Designing an antibody against a family 2 glycosyltransferase

A surface crowded with charged side chains is awkward to bind. Water already serves those groups well, so a binder must offer partners for the charges it covers and find what nonpolar surface lies between them. That is the problem at this site on a glycosyltransferase family 2 protein from Bacillota.

The target sequence, possibly one domain of the protein: MSENKEPLVTTVITTYKRKPEIVKRALDSIVGQTYDNIEIFVVNDCPTDKKLIEDLKNMIASSSGDRTVHYIVVEKNGGACRARNIALEKAKGKYFACLDDDDEWLPKKIELQVRALEEHPDAVIAYCNAVIRYADIGKETVRFNKKTK

The starting binder, an antibody Fv with heavy and light variable domains: VH: DVQLQESGPSLVKPSQTLSLTCSVTGDSITSRQSSWIRKFPGNRLEYMGYVRSSGTTNYNPSLKSRISITRDTSKNQYYLDLNSVTTEDTATYYCANYAMRYWGQGTLVTVSA VL: DIVLTQSPATLSVTPGNSVSLSCRASQSEGFVLHWYQQKSHESPRLLIKAVKYLASGIPSRFSGSGSGTDFTLSINSVETEDFGMYFCQQSTELSETFGGGTKLEIK

Computed backbone of the complex, before any changes:
């Protein structure tokens, strides 16, 4: 993969008892982003459904393209917030963004949001809670900026 | 390496449909969005539209309902259909993917009687 | 739609000298700007992504800058292989448009 010098963005899909084709739509929308420097976490919060675990694993393997996709099955169900925190602890990106497993991003989502953050970091953080959460990666000051709304 | 190759007719008559194929090697067409761009005489570039891995499309409004972009994932090809062409559609047509990082070589299509 | 105005239309330069190419957008937010190079008889290639990030394989003599409505492509010490057309391009969720281009030619 070519070097682009753009900051790394960590993206996370958390999923619980969701059909693989629904999760695939969410994953495909991240894989297909116009932004190149993305790492992807898929956190399966349902450790007890062995067939679903395997079906998701196979779907991810076939859908990842040239993206790095980390598949994590939690040890015990803990809800979406705990699932996201598992990915945050492993995240290497300057920016962090979450996508619901039944939702889909438009192709330019990450590129536009990162451009806005790089150009206007304090103002964009205040207006863009759903996409960029790099404040939760060890920086309390960014968390306070998310509260300005 | 990702490589793209346009193919199709070099001459199309007015009022007909211009149909082109983009053949892609080195990656799946479902990894990133697949797009078409054209360059008019006089060096003006126009973005025509894209198709996503999901099959969802987005088209330049100036082409309205004349354009259709489709794909065949089993052949790793995607297609351009431009209906009701006029001489103003004479251009070099390019396919591109990875947010226009990789481009085909281009194919000149002339629309004339 | 965002209108991109590139200037100058033609820029003549002696190899070894540095140049700056201008792209002005009709609005100041809601888009991302890219730069493409097209040499004679070649396809366009991505030169700079998102205002300032060099695409893979692009020499470091190229750089991009700008914000708001004003964007600049700079070439430090132009080489003979750099002559050709340069296009800026805006990208939003709704549209993609190109500027009219700047032709870089030997003086």
């Amino acid at each position: 993969m070519s070097e682009n010098k753009e900051p790394l963005v960590t993206t996370v899909i958390t999923t619980y008892k969701r059909k693989p084709e629904i999760v695939k739509r969410a994953l495909d929308s991240i894989v297909g982003q116009t932004y190149d420097n993305i790492e992807i976490f898929v956190v399966n919060d349902c450790p007890t459904d062995k067939k679903l675990i395997e079906d998701l694993k196979n779907m991810i393997a076939s859908s990842s393209g040239d993206r790095t996709v980390h598949y994590i099955v939690v040890e015990k169900n803990g809800g979406a917030c705990r699932a996201r925190n598992i990915a945050l602890e492993k995240a290497k990106g300057k920016y962090f963004a979450c996508l619901d497993d039944d939702d889909e991003w438009l192709p330019k989502k990450i590129e536009l949001q990162v451009r806005a953050l790089e150009e206007h970091p304090d103002a964009v953080i205040a207006y863009c809670n759903a996409v960029i959460r790099y404040a939760d990666i060890g920086k309390e000051t960014v968390r306070f900026n998310k509260k300005t709304k | 390496d990702v490589q793209l190759q346009e193919s199709g007719p070099s001459l199309v008559k007015p009022s007909q449909t211009l149909s082109l194929t983009c053949s892609v090697t080195g990656d799946s067409i479902t990894s990133r969005q697949s797009s078409w761009i054209r360059k008019f005489p006089g060096n003006r570039l126009e973005y025509m539209g894209y198709v996503r891995s999901s099959g969802t499309t987005n088209y330049n409004p100036s082409l309205k309902s004349r354009i259709s972009i489709t794909r065949d994932t089993s052949k790793n090809q995607y297609y351009l259909d431009l209906n009701s062409v006029t001489t103003e559609d004479t251009a070099t047509y390019y396919c591109a993917n990875y947010a226009m990082r990789y481009w085909g070589q281009g194919t000149l299509v002339t629309v004339s009687a | 739609d965002i209108v991109l105005t590139q200037s100058p239309a033609t820029l003549s330069v002696t190899p070894g000298n540095s140049v700056s190419l201008s792209c002005r957008a009709s609005q100041s937010e809601g888009f991302v700007l890219h730069w493409y190079q097209q040499k004679s008889h070649e396809s366009p290639r991505l030169l700079i992504k998102a205002v300032k990030y060099l695409a893979s394989g692009i020499p470091s003599r190229f750089s991009g800058s700008g914000s708001g409505t004003d964007f600049t492509l700079s070439i430090n010490s132009v080489e003979t292989e750099d002559f050709g057309m340069y296009f800026c391009q805006q990208s939003t969720e709704l549209s993609e448009t190109f500027g009219g281009g700047t032709k870089l030619e030997i003086k």

All structures and outcomes here are model predictions, and none has been tested experimentally. Numbering runs sequentially along each chain rather than by an antibody scheme. Binder residues are marked heavy or light; the rest belong to the target. Each mutant is made from the running best, initially the starting design, and compared with it.

Q: Should light F31G be avoided?

A: Yes, predicted binding drops sharply. Light F31, in CDR-L1, hydrogen bonds through its backbone to target R115, and with glycine there the model finds no reliable placement for the binder. Glycine could make the same bond, so that contact does not explain the result. Perhaps the loop becomes too flexible.

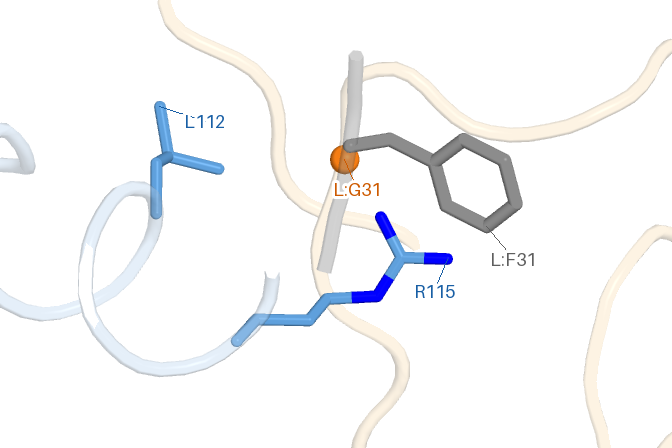
Light F31G is shown near target L112 and R115, with the old side chain gray, the new one orange and target residues blue. Only one of the repeated predictions is pictured each time, with dashes for its possible hydrogen bonds; some don't hold up in repeat predictions, and the text doesn't count them.

Q: How does the mutant with heavy S31N and light L54Y compare with the running best in affinity?

A: It is predicted to match it closely. Heavy position 31 only grazes the target with either side chain. Light Y54 goes beyond leucine's faint contact, resting against target S2 and forming a backbone-to-backbone hydrogen bond with E3, but light K49 loses its salt bridge to target E111. These changes may offset each other, and neither mutation is kept.

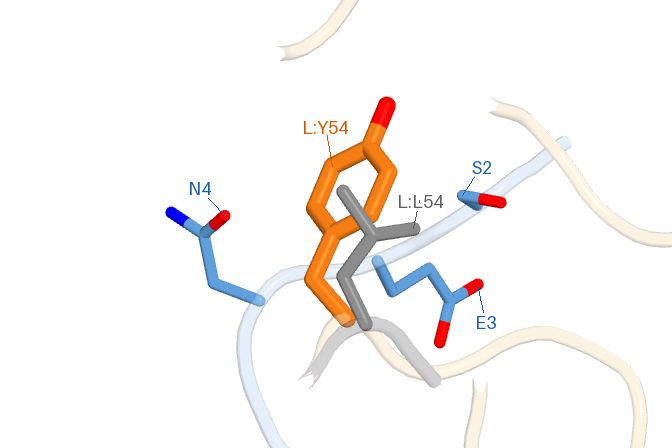
Light L54Y is shown with target S2, E3 and N4.

Q: Is the mutant with heavy A99I, heavy R101P and light Y53V expected to keep, gain or lose binding?

A: It is expected to lose a great deal. In CDR-H3 of the running best, heavy A99 sits against target T34 and heavy R101 pairs with D36, while light Y53 in CDR-L2 lies along K5, E6 and P7. The mutant has no convincing bound arrangement. Crowding by isoleucine, proline's rigidity and lack of charge, or the missing aromatic ring could each contribute.

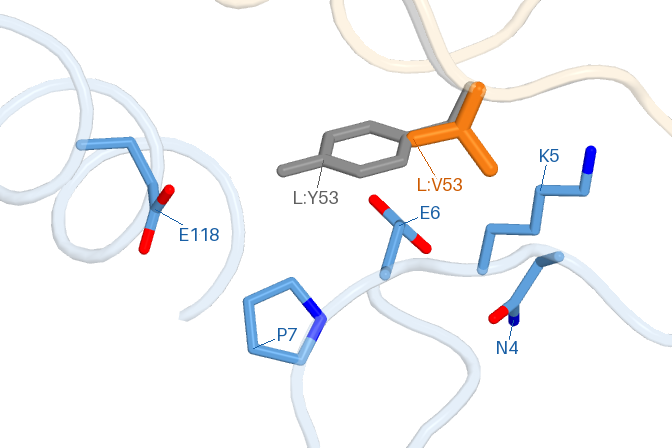
Light Y53V is laid onto the earlier design's pose beside target N4, K5, E6, P7 and E118.

Q: Does combining light F31G, K49S and V51E enhance affinity over the running best?

A: No, predicted affinity is greatly diminished, and the model cannot settle on a complex. Light K49, a framework residue, forms salt bridges with target E6, D36 and E111 and hydrogen bonds to the T34 backbone. Serine removes that positive charge, while glutamate adds a negative one where light V51 touches target R115. Both changes look unsuited to the nearby acids, but light F31G is severely damaging alone, so their share is unknown.

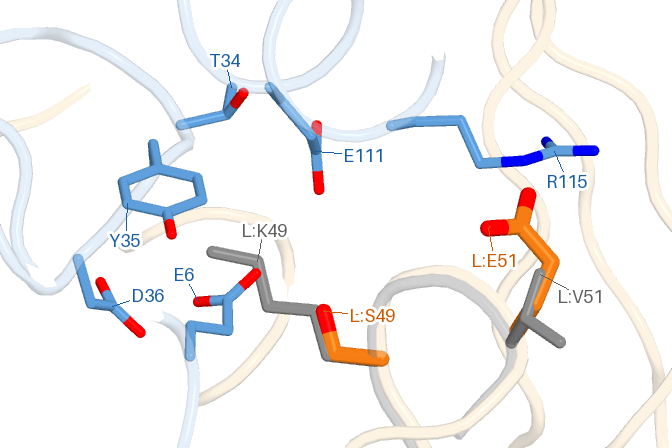
Light K49S and V51E are laid onto the earlier design's pose among target E6, T34, Y35, D36, E111 and R115.

Q: Before heavy D27S goes on the order sheet, does it hurt binding?

A: No, it is predicted to help, and the mutant becomes the running best. Neither side chain at this CDR-H1 position makes lasting contact with the target, although light Y53 gains contact with target N4. The contacts offer no direct explanation; removing a negative charge may ease longer-range repulsion from the target's acids.

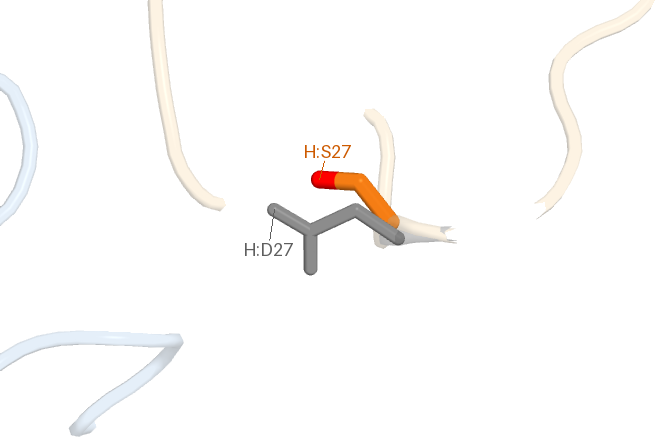
Heavy D27S is shown with no target residue close enough to draw.

Q: Could light V32N give the binder a tighter hold?

A: No, the modelled hold is far looser. Light V32, in CDR-L1, nestles against E111, L112 and R115 on a target helix, and the asparagine mutant cannot be placed with confidence. Glutamate and arginine have hydrocarbon stems beneath their charged tips, so together with leucine they probably offer a patch that suits valine better than a polar amide.

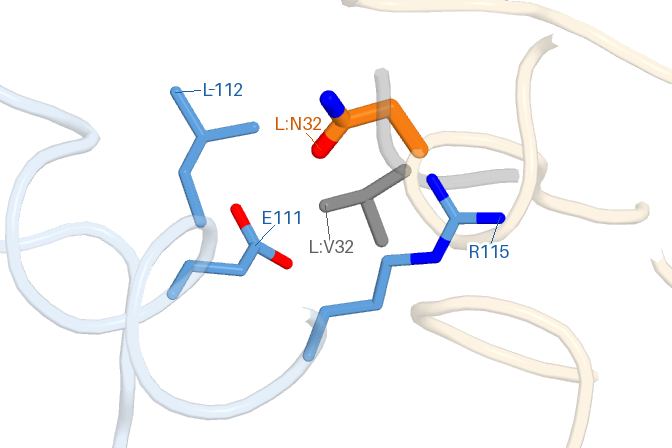
Light V32N is laid onto the earlier design's pose next to target E111, L112 and R115.

Q: Should a designer steer clear of light V32F?

A: Yes, computed binding falls steeply. Valine's fit against target E111, L112 and R115 gives way to an uncertain pose. Phenylalanine is also nonpolar, which suggests that size and shape matter here as well. The running best keeps valine.

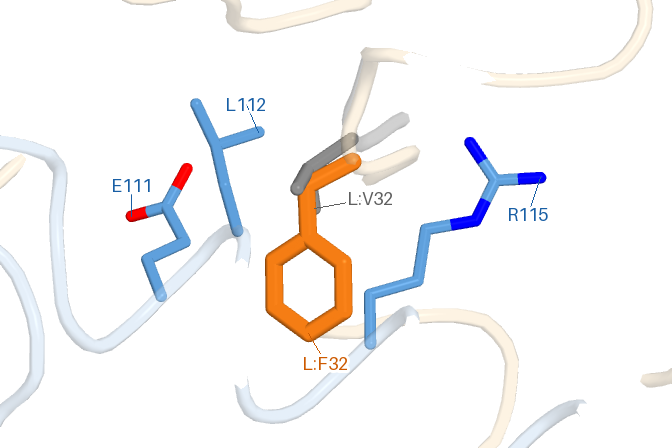
Light V32F is shown with target E111, L112 and R115.

Q: How does the mutant with heavy Q33L, light G30L and light V32N compare with the running best?

A: It outperforms it in predicted binding, and all three mutations are carried forward. Heavy L33 rests on target T34 and P107, which glutamine only brushes. Light L30 covers target L112, R115 and A116, where glycine hardly reaches L112. Light N32 gives up valine's contact with L112 but stays against R115 and hydrogen bonds to the E111 backbone. Elsewhere, light Y53 gains a hydrogen bond to target E118, and light S91 replaces light H34 in bonding to E111.

Since light V32N does so poorly alone, the leucines' added packing plausibly compensates for it, though neither leucine is tested separately.

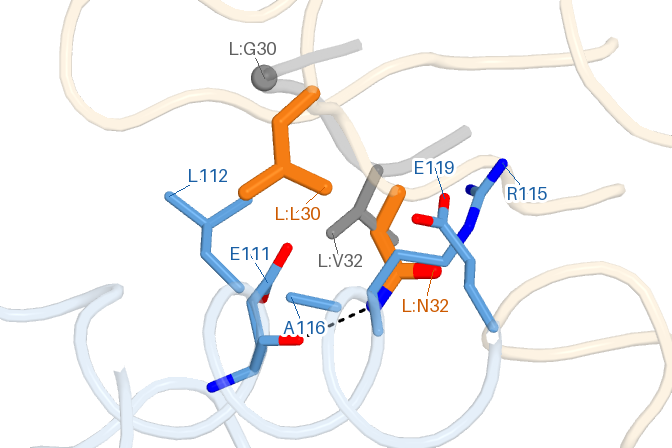
Light V32N and G30L are shown with target E111, L112, R115, A116 and E119.

Q: With light L94E and E96D, is the binder expected to keep, gain or lose binding?

A: It is expected to gain, and both CDR-L3 mutations join the running best. The shorter light D96 preserves glutamate's salt bridge to target K108, while light position 94 has no consistent partner before or after. Light N32 loses its hydrogen bond to the target E111 backbone, and light S91 also loses its bond to E111. These contacts do not explain the gain, although extra negative charge may suit a loop that faces lysines.

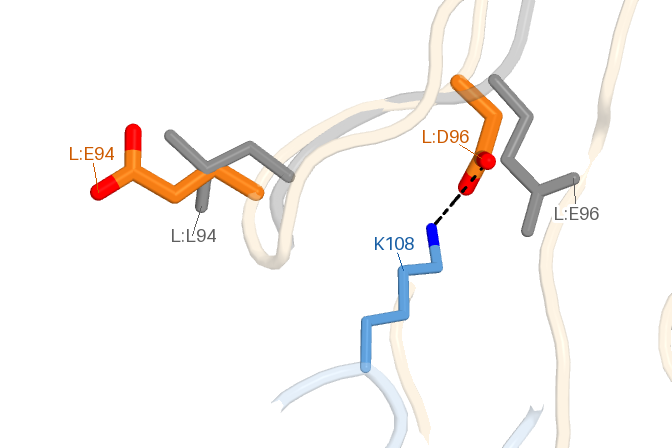
Light E96D and L94E are shown with target K108.

Q: Does combining heavy R101S, light F31L and light Y53S enhance affinity?

A: No, predicted affinity is much diminished, and no dependable complex emerges. Serine cannot reproduce the salt bridge from heavy R101 to target D36, or the broad contact of light Y53 with N4 through P7. Leucine may also disturb the loop where the light F31 backbone bonds to target R115. The blame cannot be divided among them.

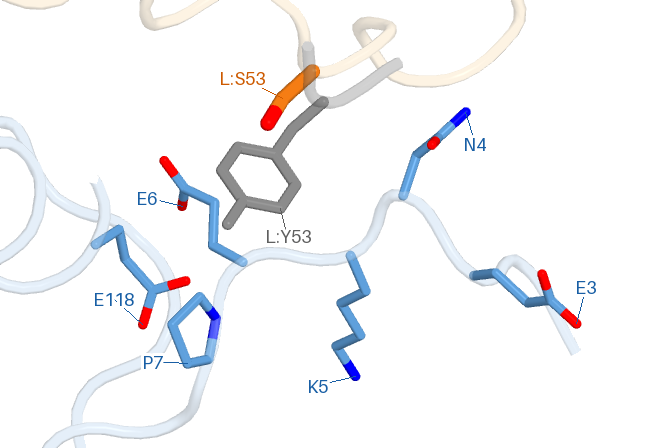
Light Y53S is shown with target E3, N4, K5, E6, P7 and E118.

Q: Before heavy S53P is ordered, is it expected to hurt binding?

A: Yes, predicted binding suffers, so serine stays. Heavy S53, in CDR-H2, skims target D28; proline skims both D28 and G32, and light N32 regains its bond to the E111 backbone. None of that accounts for a loss. Proline may constrain the loop beside heavy R52, which forms a salt bridge with target E104.

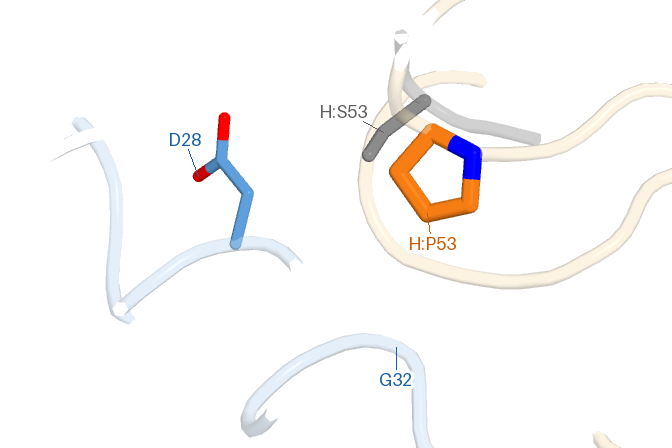
Heavy S53P is shown with target D28 and G32.

Q: Could light N32V tighten the binder's hold on the target?

A: Yes, the predicted hold is tighter, and this becomes the running best. Asparagine hydrogen bonds to target E111 and touches R115, whereas valine fits against E111, L112 and R115. Light K49 trades its salt bridge with D36 for one with E111, and light Y53 reaches E3. The gain comes despite losing heavy Y98's packing against D66 and the light F31 backbone bond to R115. This reversal suggests that asparagine is a cost even alongside the leucines: an improved combination can hide an unfavorable mutation.

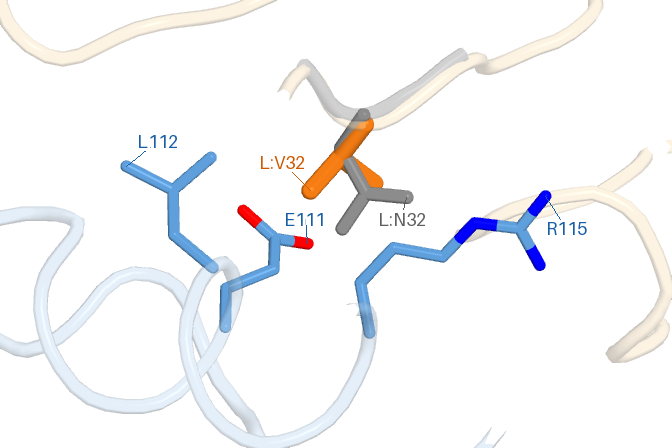
Light N32V is shown with target E111, L112 and R115.

Q: Should heavy Y98H with light H34N be avoided?

A: Not necessarily; the pair is predicted to be about neutral, though it is not kept. Heavy position 98 only brushes target D66 with either ring, and light N34 gives up histidine's faint contact with E111. Light K49 recovers its salt bridge to D36, light V32 loses contact with R115, and light Y53 shifts from E3 to N4. Both mutated positions seem marginal to this interface.

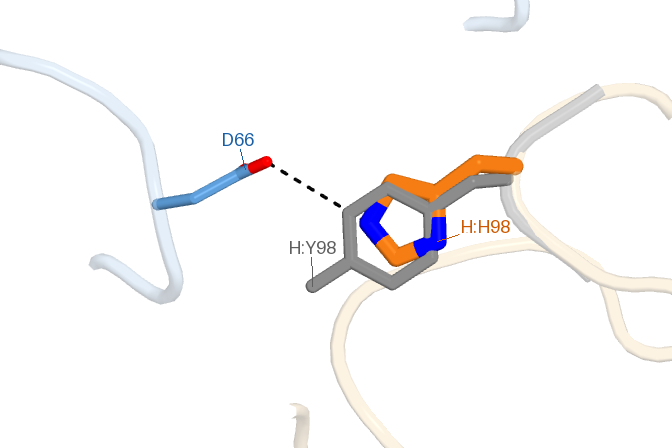
Heavy Y98H is shown with target D66.

Q: How does heavy S34W compare with the running best in affinity?

A: It is predicted to fall short and is dropped. Neither residue steadily touches the target, and only light Y53's contact with target E3 is lost, so the contacts explain little. Tryptophan's bulk may disturb the antibody's own packing around CDR-H1.

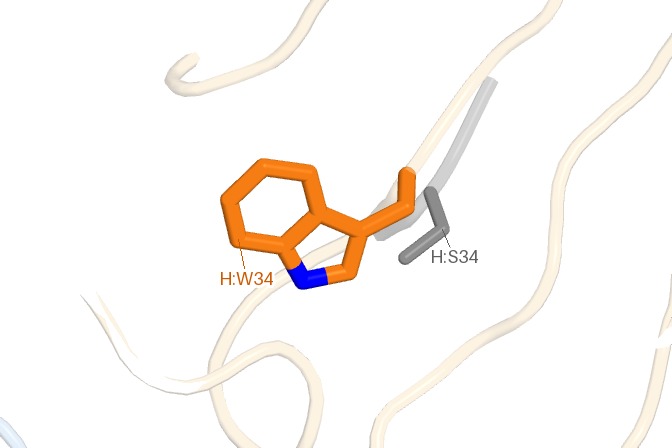
Heavy S34W is shown with no target residue near enough to draw.

Q: Is light A55Q expected to keep, gain or lose binding?

A: It is expected to keep about the same binding, and the running best is unchanged. Neither side chain at this CDR-L2 position engages the target consistently, and glutamine presumably has room. Light Y53 again loses contact with target E3, suggesting that this contact alone matters little.

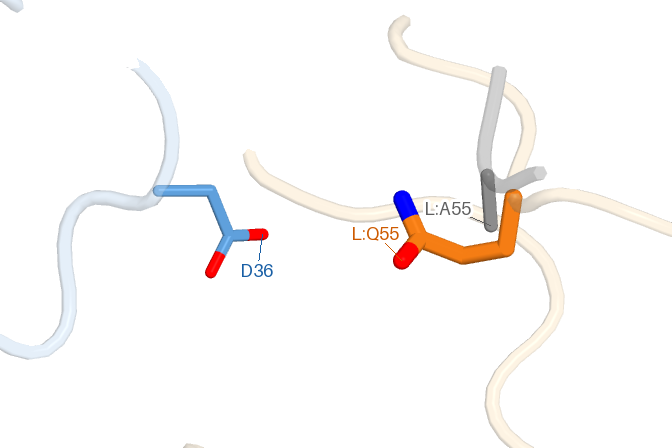
Light A55Q is shown with target D36.

The overall best design carries heavy D27S and Q33L with light G30L, L94E and E96D, and has the original valine at light position 32. It is predicted to bind far better than the start, with a confidently modelled interface.

Its sequence: VH: DVQLQESGPSLVKPSQTLSLTCSVTGSSITSRLSSWIRKFPGNRLEYMGYVRSSGTTNYNPSLKSRISITRDTSKNQYYLDLNSVTTEDTATYYCANYAMRYWGQGTLVTVSA VL: DIVLTQSPATLSVTPGNSVSLSCRASQSELFVLHWYQQKSHESPRLLIKAVKYLASGIPSRFSGSGSGTDFTLSINSVETEDFGMYFCQQSTEESDTFGGGTKLEIK

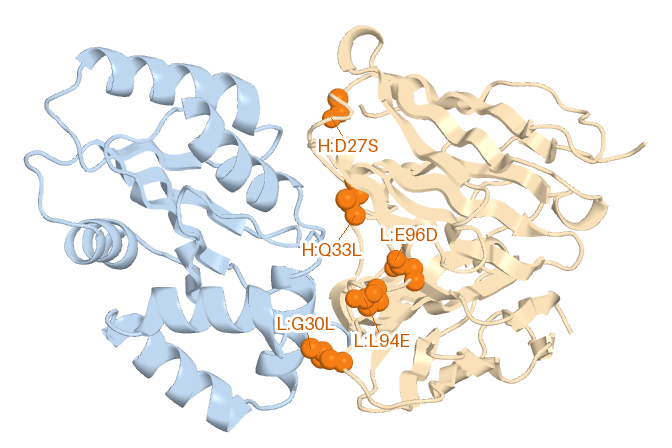
The whole final complex is shown with the target pale blue, the binder pale orange and side chains that differ from the start as orange spheres.

For this target, the predictions favor charges matched patch by patch. In the final model, heavy R32 meets target D36 and D66, heavy R52 meets E104, heavy R101 meets D36, light K49 meets E6 and E111, and light K52 meets E3. CDR-L3 supplies the opposite charge: light D96 pairs with target K108, light E93 bonds to the backbone of K108 and K109, and light E94, without a steady partner when introduced, reaches K149. These roles rest mainly on modelled contacts, since none is tested by a single mutation.

Between the charges, the predictions favor well-fitted nonpolar side chains: leucine at light 30 and compact valine at light 32 against the helix bearing target L112 and R115, heavy L33 and Y50 against P107, and the ring of light Y53 along the target's N-terminal stretch. They argue against glycine at light 31, asparagine or phenylalanine at light 32, and combinations that strip away heavy R101 and light Y53. They also disfavor proline at heavy 53 and tryptophan at heavy 34, where the side chain has little or no contact with the target and may instead need to preserve the antibody's own shape.